# Designing a minibinder for a TetR C-terminal domain-containing protein

The target was a tetracycline repressor TetR C-terminal domain-containing protein from Actinomycetes.

Target sequence: MGSRDELLDTVTETVVTAALAARPTGAAATPGDEIRVVALALFDAIAEHSWLATRLILQVVRNPVGPVTVGIFERIGRQVEALGVPQGSWFDAASTLVHYILGAVSQNAHIDGGSSAVEPDRAEFLDASVTAWQELDPEDYPFMHAIVGQLGEHDDREQFLTGIAIVLDGLTRLG

Starting binder sequence: GDSDDDDDDYSDEEVKKLRKQIRYFLKKFKGSDSPTAKSAKKLLRLAMRMLKNGDDLDDVKFILKIVYETFLRPQ

Predicted complex (target, then binder):
């Protein structure tokens, strides 16, 4: 209720604003690179503050005109325009990028739902997940078996950037 | 109605400790005008205002933790 949520919103706004300001617009070579700068700023901030993923999603859902939401959308949207995306697609393009970024970074964060769990070693978690996928019935889950090696070999940061590249490729073909 | 042990008299030592810690963190950003230093100072000034107002000390501690983790802790 009231003041604790307001405190968390204020801290969230300040941390996110600082993360984006540390990476000023215009330093990167291309609009795609500018989008990657924003994406990595959020990725790194959430890696440092696992609670931030939940608060950011809540701000986008509950306060779409809040300064964090508007700031992120504006910064991403200017690069969507610079990529040559048709204006009729700007909202969908910007929303797709923002939704991917928030969704992907929150998948890599532990959501603090009122308990602090001891985080397992990342390598142990991946090993256990690979084992669990290998135990699935291959007749029912042939695709999961086909990709289990990729799960064990993936890097979260590289996977995140690959997803950005996939979305950007899609956006440049909206014309 | 429960008024006894309401933390209406937080330990003066705990408040002094937190005030000293906020001042110590503010010194780390003295003279810096970078956007990240401005953000850190904003949070530290909020923490000091909350101490002065008698707000929940756990909230002050949370702000200090975030300032340390975000702006001061080496990676």

All structures and binding effects described here were computed, and none was measured.

## Design 1

Swapping binder leucine 43 to methionine and glutamate 69 to aspartate lowered predicted affinity. Leu43, in the binder's second helix, had packed against target Val11 and Thr14, while Glu69, in the third helix, only grazed target Glu48 and His49. The variant could not be placed reliably on the target, and neither swap could be singled out.

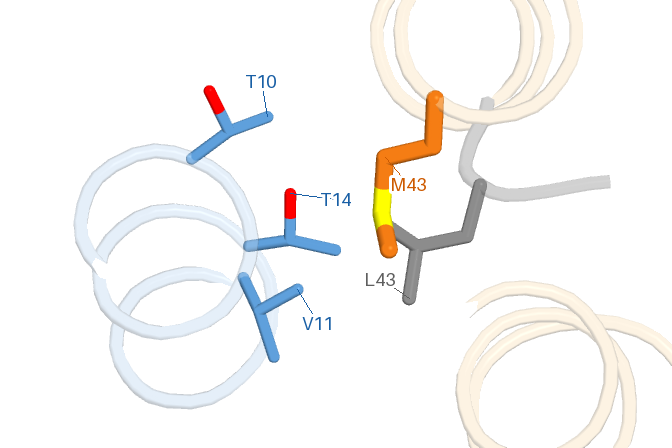
Leucine 43 to methionine near target Thr10, Val11 and Thr14, with the old side chain gray, the new one orange and target residues blue. Dashes in these pictures mark polar contacts in a single prediction; the text counts only contacts that most of the models share.

## Design 2

With binder threonine 70 changed to glutamate, predicted affinity fell. Thr70, in the third helix, had hydrogen-bonded to target His49. No dependable binding mode emerged, but a longer, charged side chain may have overshot that partner or been repelled by target Glu48.

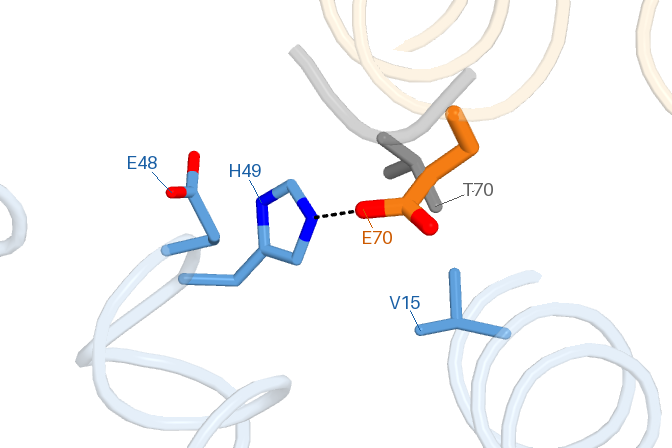
Threonine 70 to glutamate beside target Val15, Glu48 and His49.

## Design 3

Binder aspartate 59 to glutamate, together with phenylalanine 62 to arginine, reduced predicted affinity. From the third helix, Asp59 had formed a salt bridge with target Arg4 and rested against Leu7, while Phe62 had covered target Leu8, Val11 and Trp51. The new complex was uncertain. Arginine plausibly suited that hydrophobic patch poorly, though the longer acid may also have contributed.

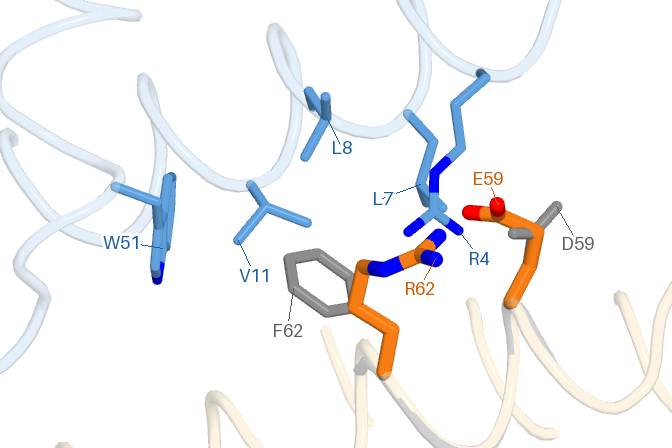
Phenylalanine 62 to arginine and aspartate 59 to glutamate, overlaid on the earlier pose with target Arg4, Leu7, Leu8, Val11 and Trp51.

## Design 4

Changing binder serine 39 to threonine and aspartate 59 to valine caused a steep fall in predicted affinity. Ser39, in the second helix, had only brushed target Thr14 and Ala18. Valine could not replace the salt bridge to target Arg4, a likely cost, but without a trustworthy pose this remained an inference.

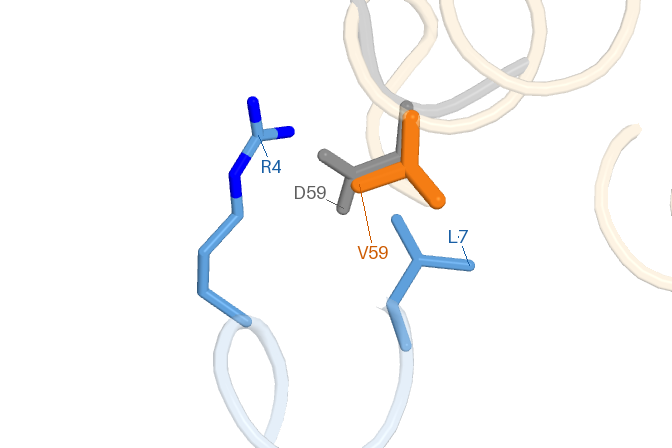
Aspartate 59 to valine, superimposed on the earlier pose near target Arg4 and Leu7.

## Design 5

Binder leucine 43 to glutamine, made alone, lowered predicted affinity. The model found no convincing arrangement for the complex. A polar amide was probably a poor substitute for leucine's hydrocarbon surface against target Val11 and Thr14.

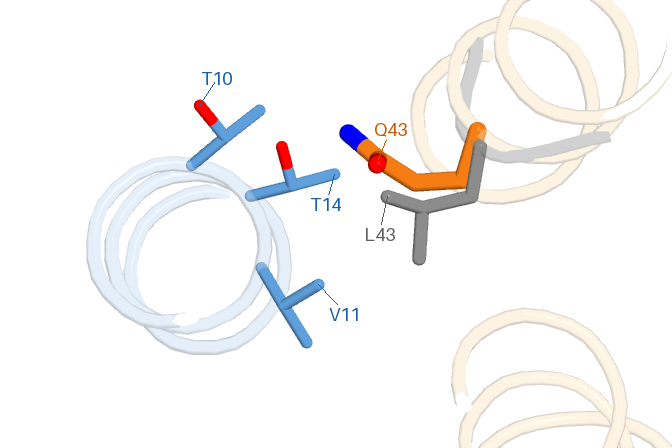
Leucine 43 to glutamine, placed on the earlier pose beside target Thr10, Val11 and Thr14.

## Design 6

Swapping binder isoleucine 63 to leucine raised predicted affinity, and this design became the current lead. Both residues packed against target Leu7 from the third helix, so the contacts did not explain the gain. Leucine branches farther from the backbone and may have fitted the helix or its neighbor more comfortably.

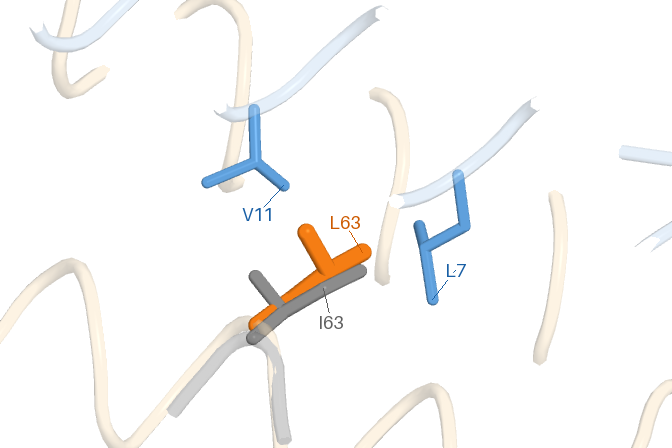
Isoleucine 63 to leucine near target Leu7 and Val11.

## Design 7

After binder lysine 65 to glutamate and glutamate 69 to proline, predicted affinity fell below that of the current lead. Position 65 made no lasting target contact in either form, and position 69 still only skimmed target Glu48 and His49. Proline lacks a backbone amide hydrogen and may have disturbed the third helix, although its effect was not isolated.

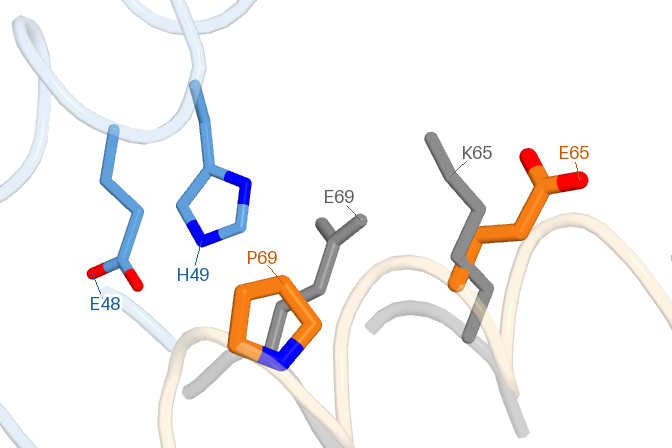
Glutamate 69 to proline and lysine 65 to glutamate, with target Glu48 and His49.

## Design 8

Binder phenylalanine 71 to tyrosine brought predicted affinity down. Both rings, near the end of the third helix, lay against target Ala18. The unchanged contact offered no explanation, though the added hydroxyl may have lacked a partner in this setting.

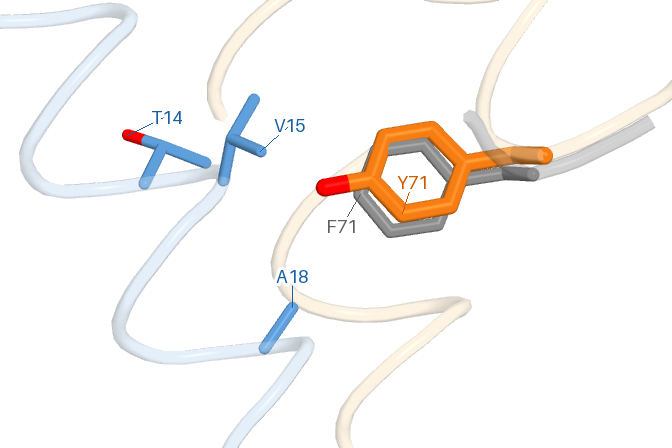
Phenylalanine 71 to tyrosine beside target Thr14, Val15 and Ala18.

## Design 9

Predicted affinity dropped sharply when binder leucine 43 to arginine was combined with glutamine 75 to arginine. Arg43 gained a salt bridge to target Glu13 and a hydrogen bond to Thr14, but no longer packed on Val11. The binder's terminal residue lost its faint contact with target Glu48.

Elsewhere, binder Phe71 shifted from target Ala18 to Thr14, Pro35 left target Ala21, and Thr70 lost its hydrogen bond to target His49. The new polar contacts apparently could not repay this wider disruption.

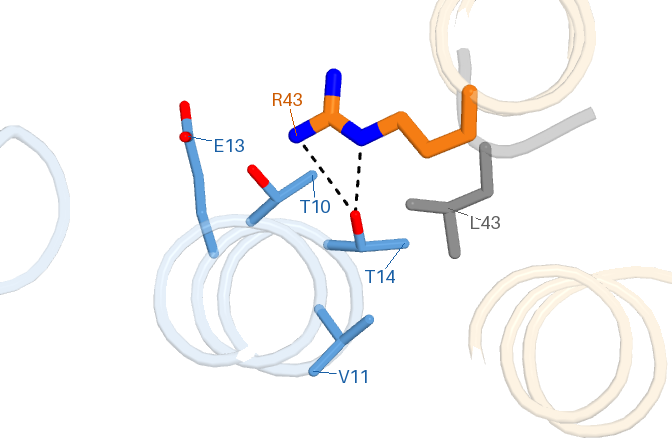
Leucine 43 to arginine among target Thr10, Val11, Glu13 and Thr14.

## Design 10

Binder leucine 46 to valine and arginine 73 to threonine also produced a large fall in predicted affinity. In the second helix, Leu46 had packed against target Met1, whereas the shorter valine only grazed Thr10. In the binder's tail, threonine gave up Arg73's salt bridge with target Glu48. Either loss could have mattered.

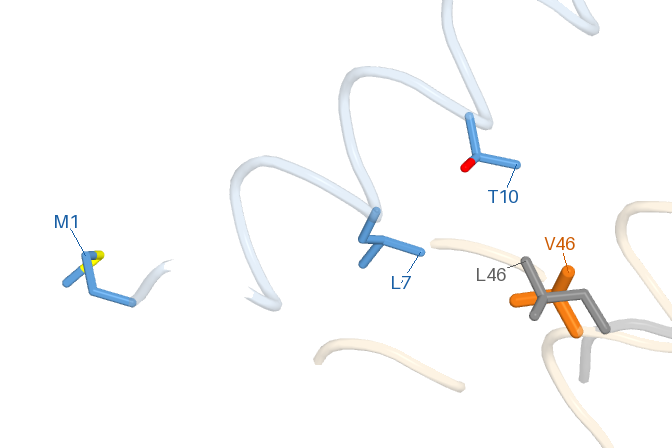
Leucine 46 to valine near target Met1, Leu7 and Thr10.

## Design 11

With binder isoleucine 66 to valine and glutamate 69 to lysine, predicted affinity rose, and both swaps joined Leu63 in the current lead. The smaller Val66, in the third helix, kept target Val11 but exchanged Trp51 for His49. Lys69 now packed against target His49, although binder Pro35 lost target Ala21. Closer packing around the histidine may have helped, but the credit could not be divided.

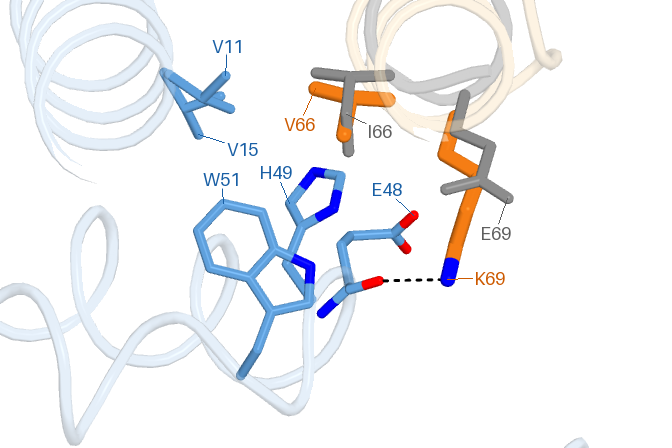
Isoleucine 66 to valine and glutamate 69 to lysine, with target Val11, Val15, Glu48, His49 and Trp51.

## Design 12

Swapping binder valine 15 to alanine and proline 74 to lysine left predicted affinity about level, and neither swap was kept. Position 15, in the first helix, had no steady contact with the target. In the tail, Lys74 added a salt bridge to target Glu48, perhaps of little value because binder Arg73 already paired with that acid in the current lead.

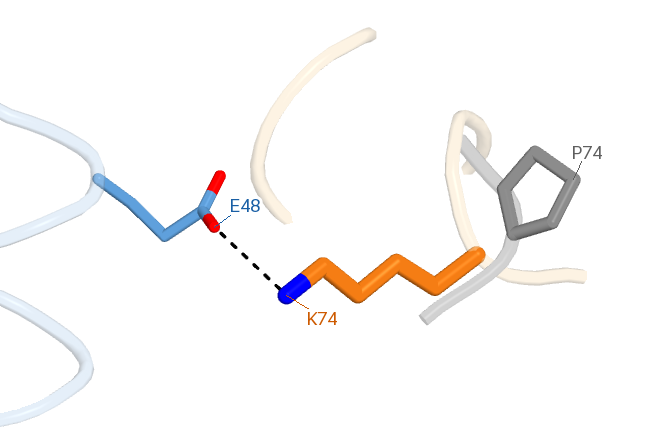
Proline 74 to lysine beside target Glu48.

## Design 13

Binder leucine 46 to aspartate, paired with aspartate 59 to asparagine, sent predicted affinity far lower. Leu46 had lightly touched target Leu7 and Thr10, and aspartate brushed only Thr10. Asn59 still packed on target Leu7, but a neutral hydrogen bond replaced the salt bridge to Arg4. Losing that ion pair, or placing a charge at a formerly hydrophobic position, could have been responsible.

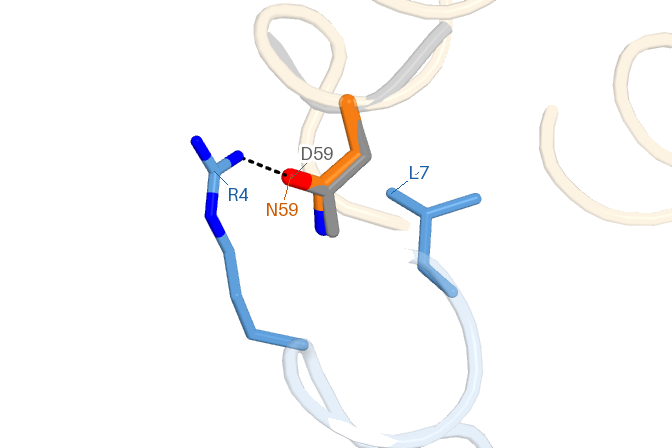
Aspartate 59 to asparagine near target Arg4 and Leu7.

## Design 14

Changing binder lysine 69 to arginine and threonine 70 to isoleucine made predicted affinity fall steeply. Arg69 preserved the packing on target His49. Ile70 packed against target Val15 and His49 but had no hydroxyl for the hydrogen bond. Binder Pro35 regained target Ala21, while Phe62 lost target Val11. The missing hydrogen bond and extra bulk were plausible causes, though the arginine could not be excluded.

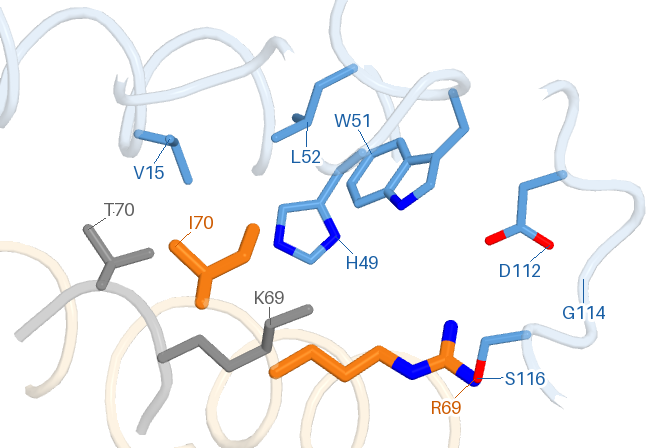
Threonine 70 to isoleucine and lysine 69 to arginine, with target residues including Val15, His49 and Trp51.

## Design 15

Predicted affinity hardly moved with binder methionine 50 to valine and arginine 73 to lysine, so the current lead stood. Met50, in the second helix, had packed against target Met1 and Leu7, whereas valine only skimmed Leu7. New packing of binder Leu46 on target Thr10 and Phe62 on target Leu7 may have compensated. Lys73 maintained the salt bridge to target Glu48.

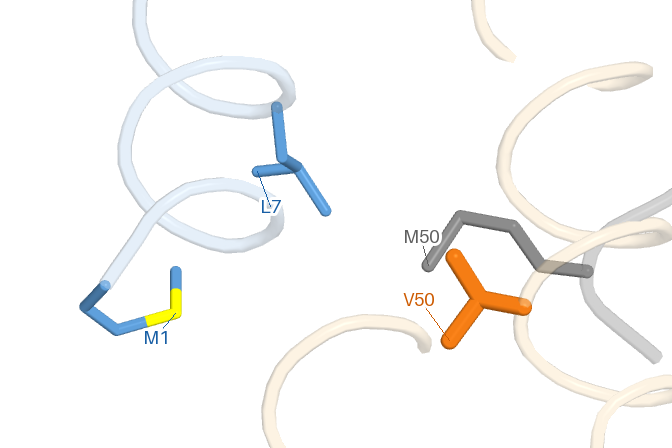
Methionine 50 to valine beside target Met1 and Leu7.

## Design 16

Binder threonine 70 to serine and phenylalanine 71 to tyrosine lifted predicted affinity, and both entered the current lead. Ser70 retained the hydrogen bond to target His49 with less bulk. Tyr71 traded packing on target Ala18 for glancing contacts with Thr14, Val15 and Ala18. Binder Pro35 settled against target Ala21 and Ala22, and Phe62 reached target Arg4.

These gains suggested a small reseating of the binder. Tyrosine alone had lowered predicted affinity in design 8, so the serine or the intervening swaps may have changed how well it was accommodated.

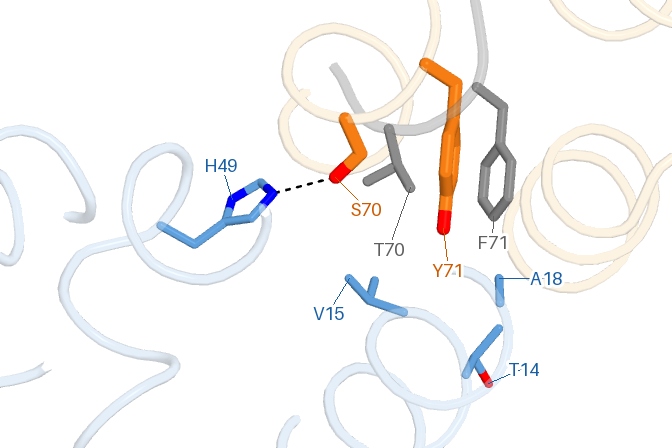
Threonine 70 to serine and phenylalanine 71 to tyrosine, with target Thr14, Val15, Ala18 and His49.

## Design 17

Binder serine 32 to lysine and lysine 69 to aspartate left predicted affinity essentially unchanged, and neither was adopted. Loop position 32 made no persistent target contact. Lys69 had packed against target His49 and hydrogen-bonded to the backbone of Glu48, while aspartate only brushed them. The lysine's contacts therefore seemed dispensable in this background.

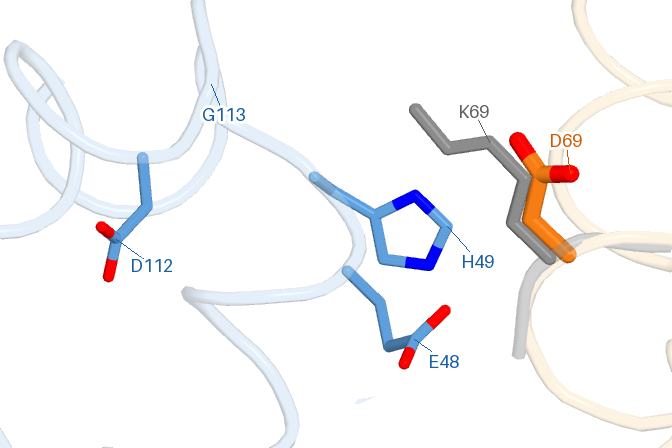
Lysine 69 to aspartate near target Glu48, His49, Asp112 and Gly113.

## The final design and what the target favors

Design 16 was the best overall, with a confidently modelled interface and predicted affinity far above the start. It carried Leu63, Val66, Lys69, Ser70 and Tyr71, all in the binder's third helix.

Final binder sequence: GDSDDDDDDYSDEEVKKLRKQIRYFLKKFKGSDSPTAKSAKKLLRLAMRMLKNGDDLDDVKFLLKVVYKSYLRPQ

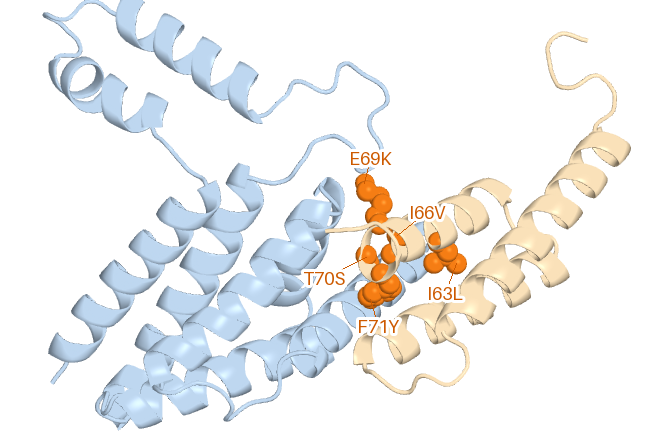
The final complex, with the target pale blue, the binder pale orange and side chains that differ from the start shown as orange spheres.

The predictions favored a hydrophobic center over target Leu7, Leu8, Val11, Thr14 and Trp51, supplied by binder Leu43, Phe62, Leu63 and Val66. Binder Pro35 extended the packing to target Ala21 and Ala22.

Around that center, they favored aspartate at binder position 59 for target Arg4, a small hydroxyl side chain at 70 for target His49, and arginine or lysine at 73 for target Glu48. The evidence at 59 and 73 came only from paired swaps. Position 69 accepted lysine or aspartate, and the preferred ring at 71 appeared to depend on its neighbors.

The predictions argued against polar or charged residues at binder positions 43 and 62, shortening Leu46, proline at 69, and larger side chains at 70, although several of these were tested only in pairs. Designs that added a salt bridge brought no predicted gain, whereas each rise came with conservative hydrophobic or hydroxyl swaps that left the main contacts in place.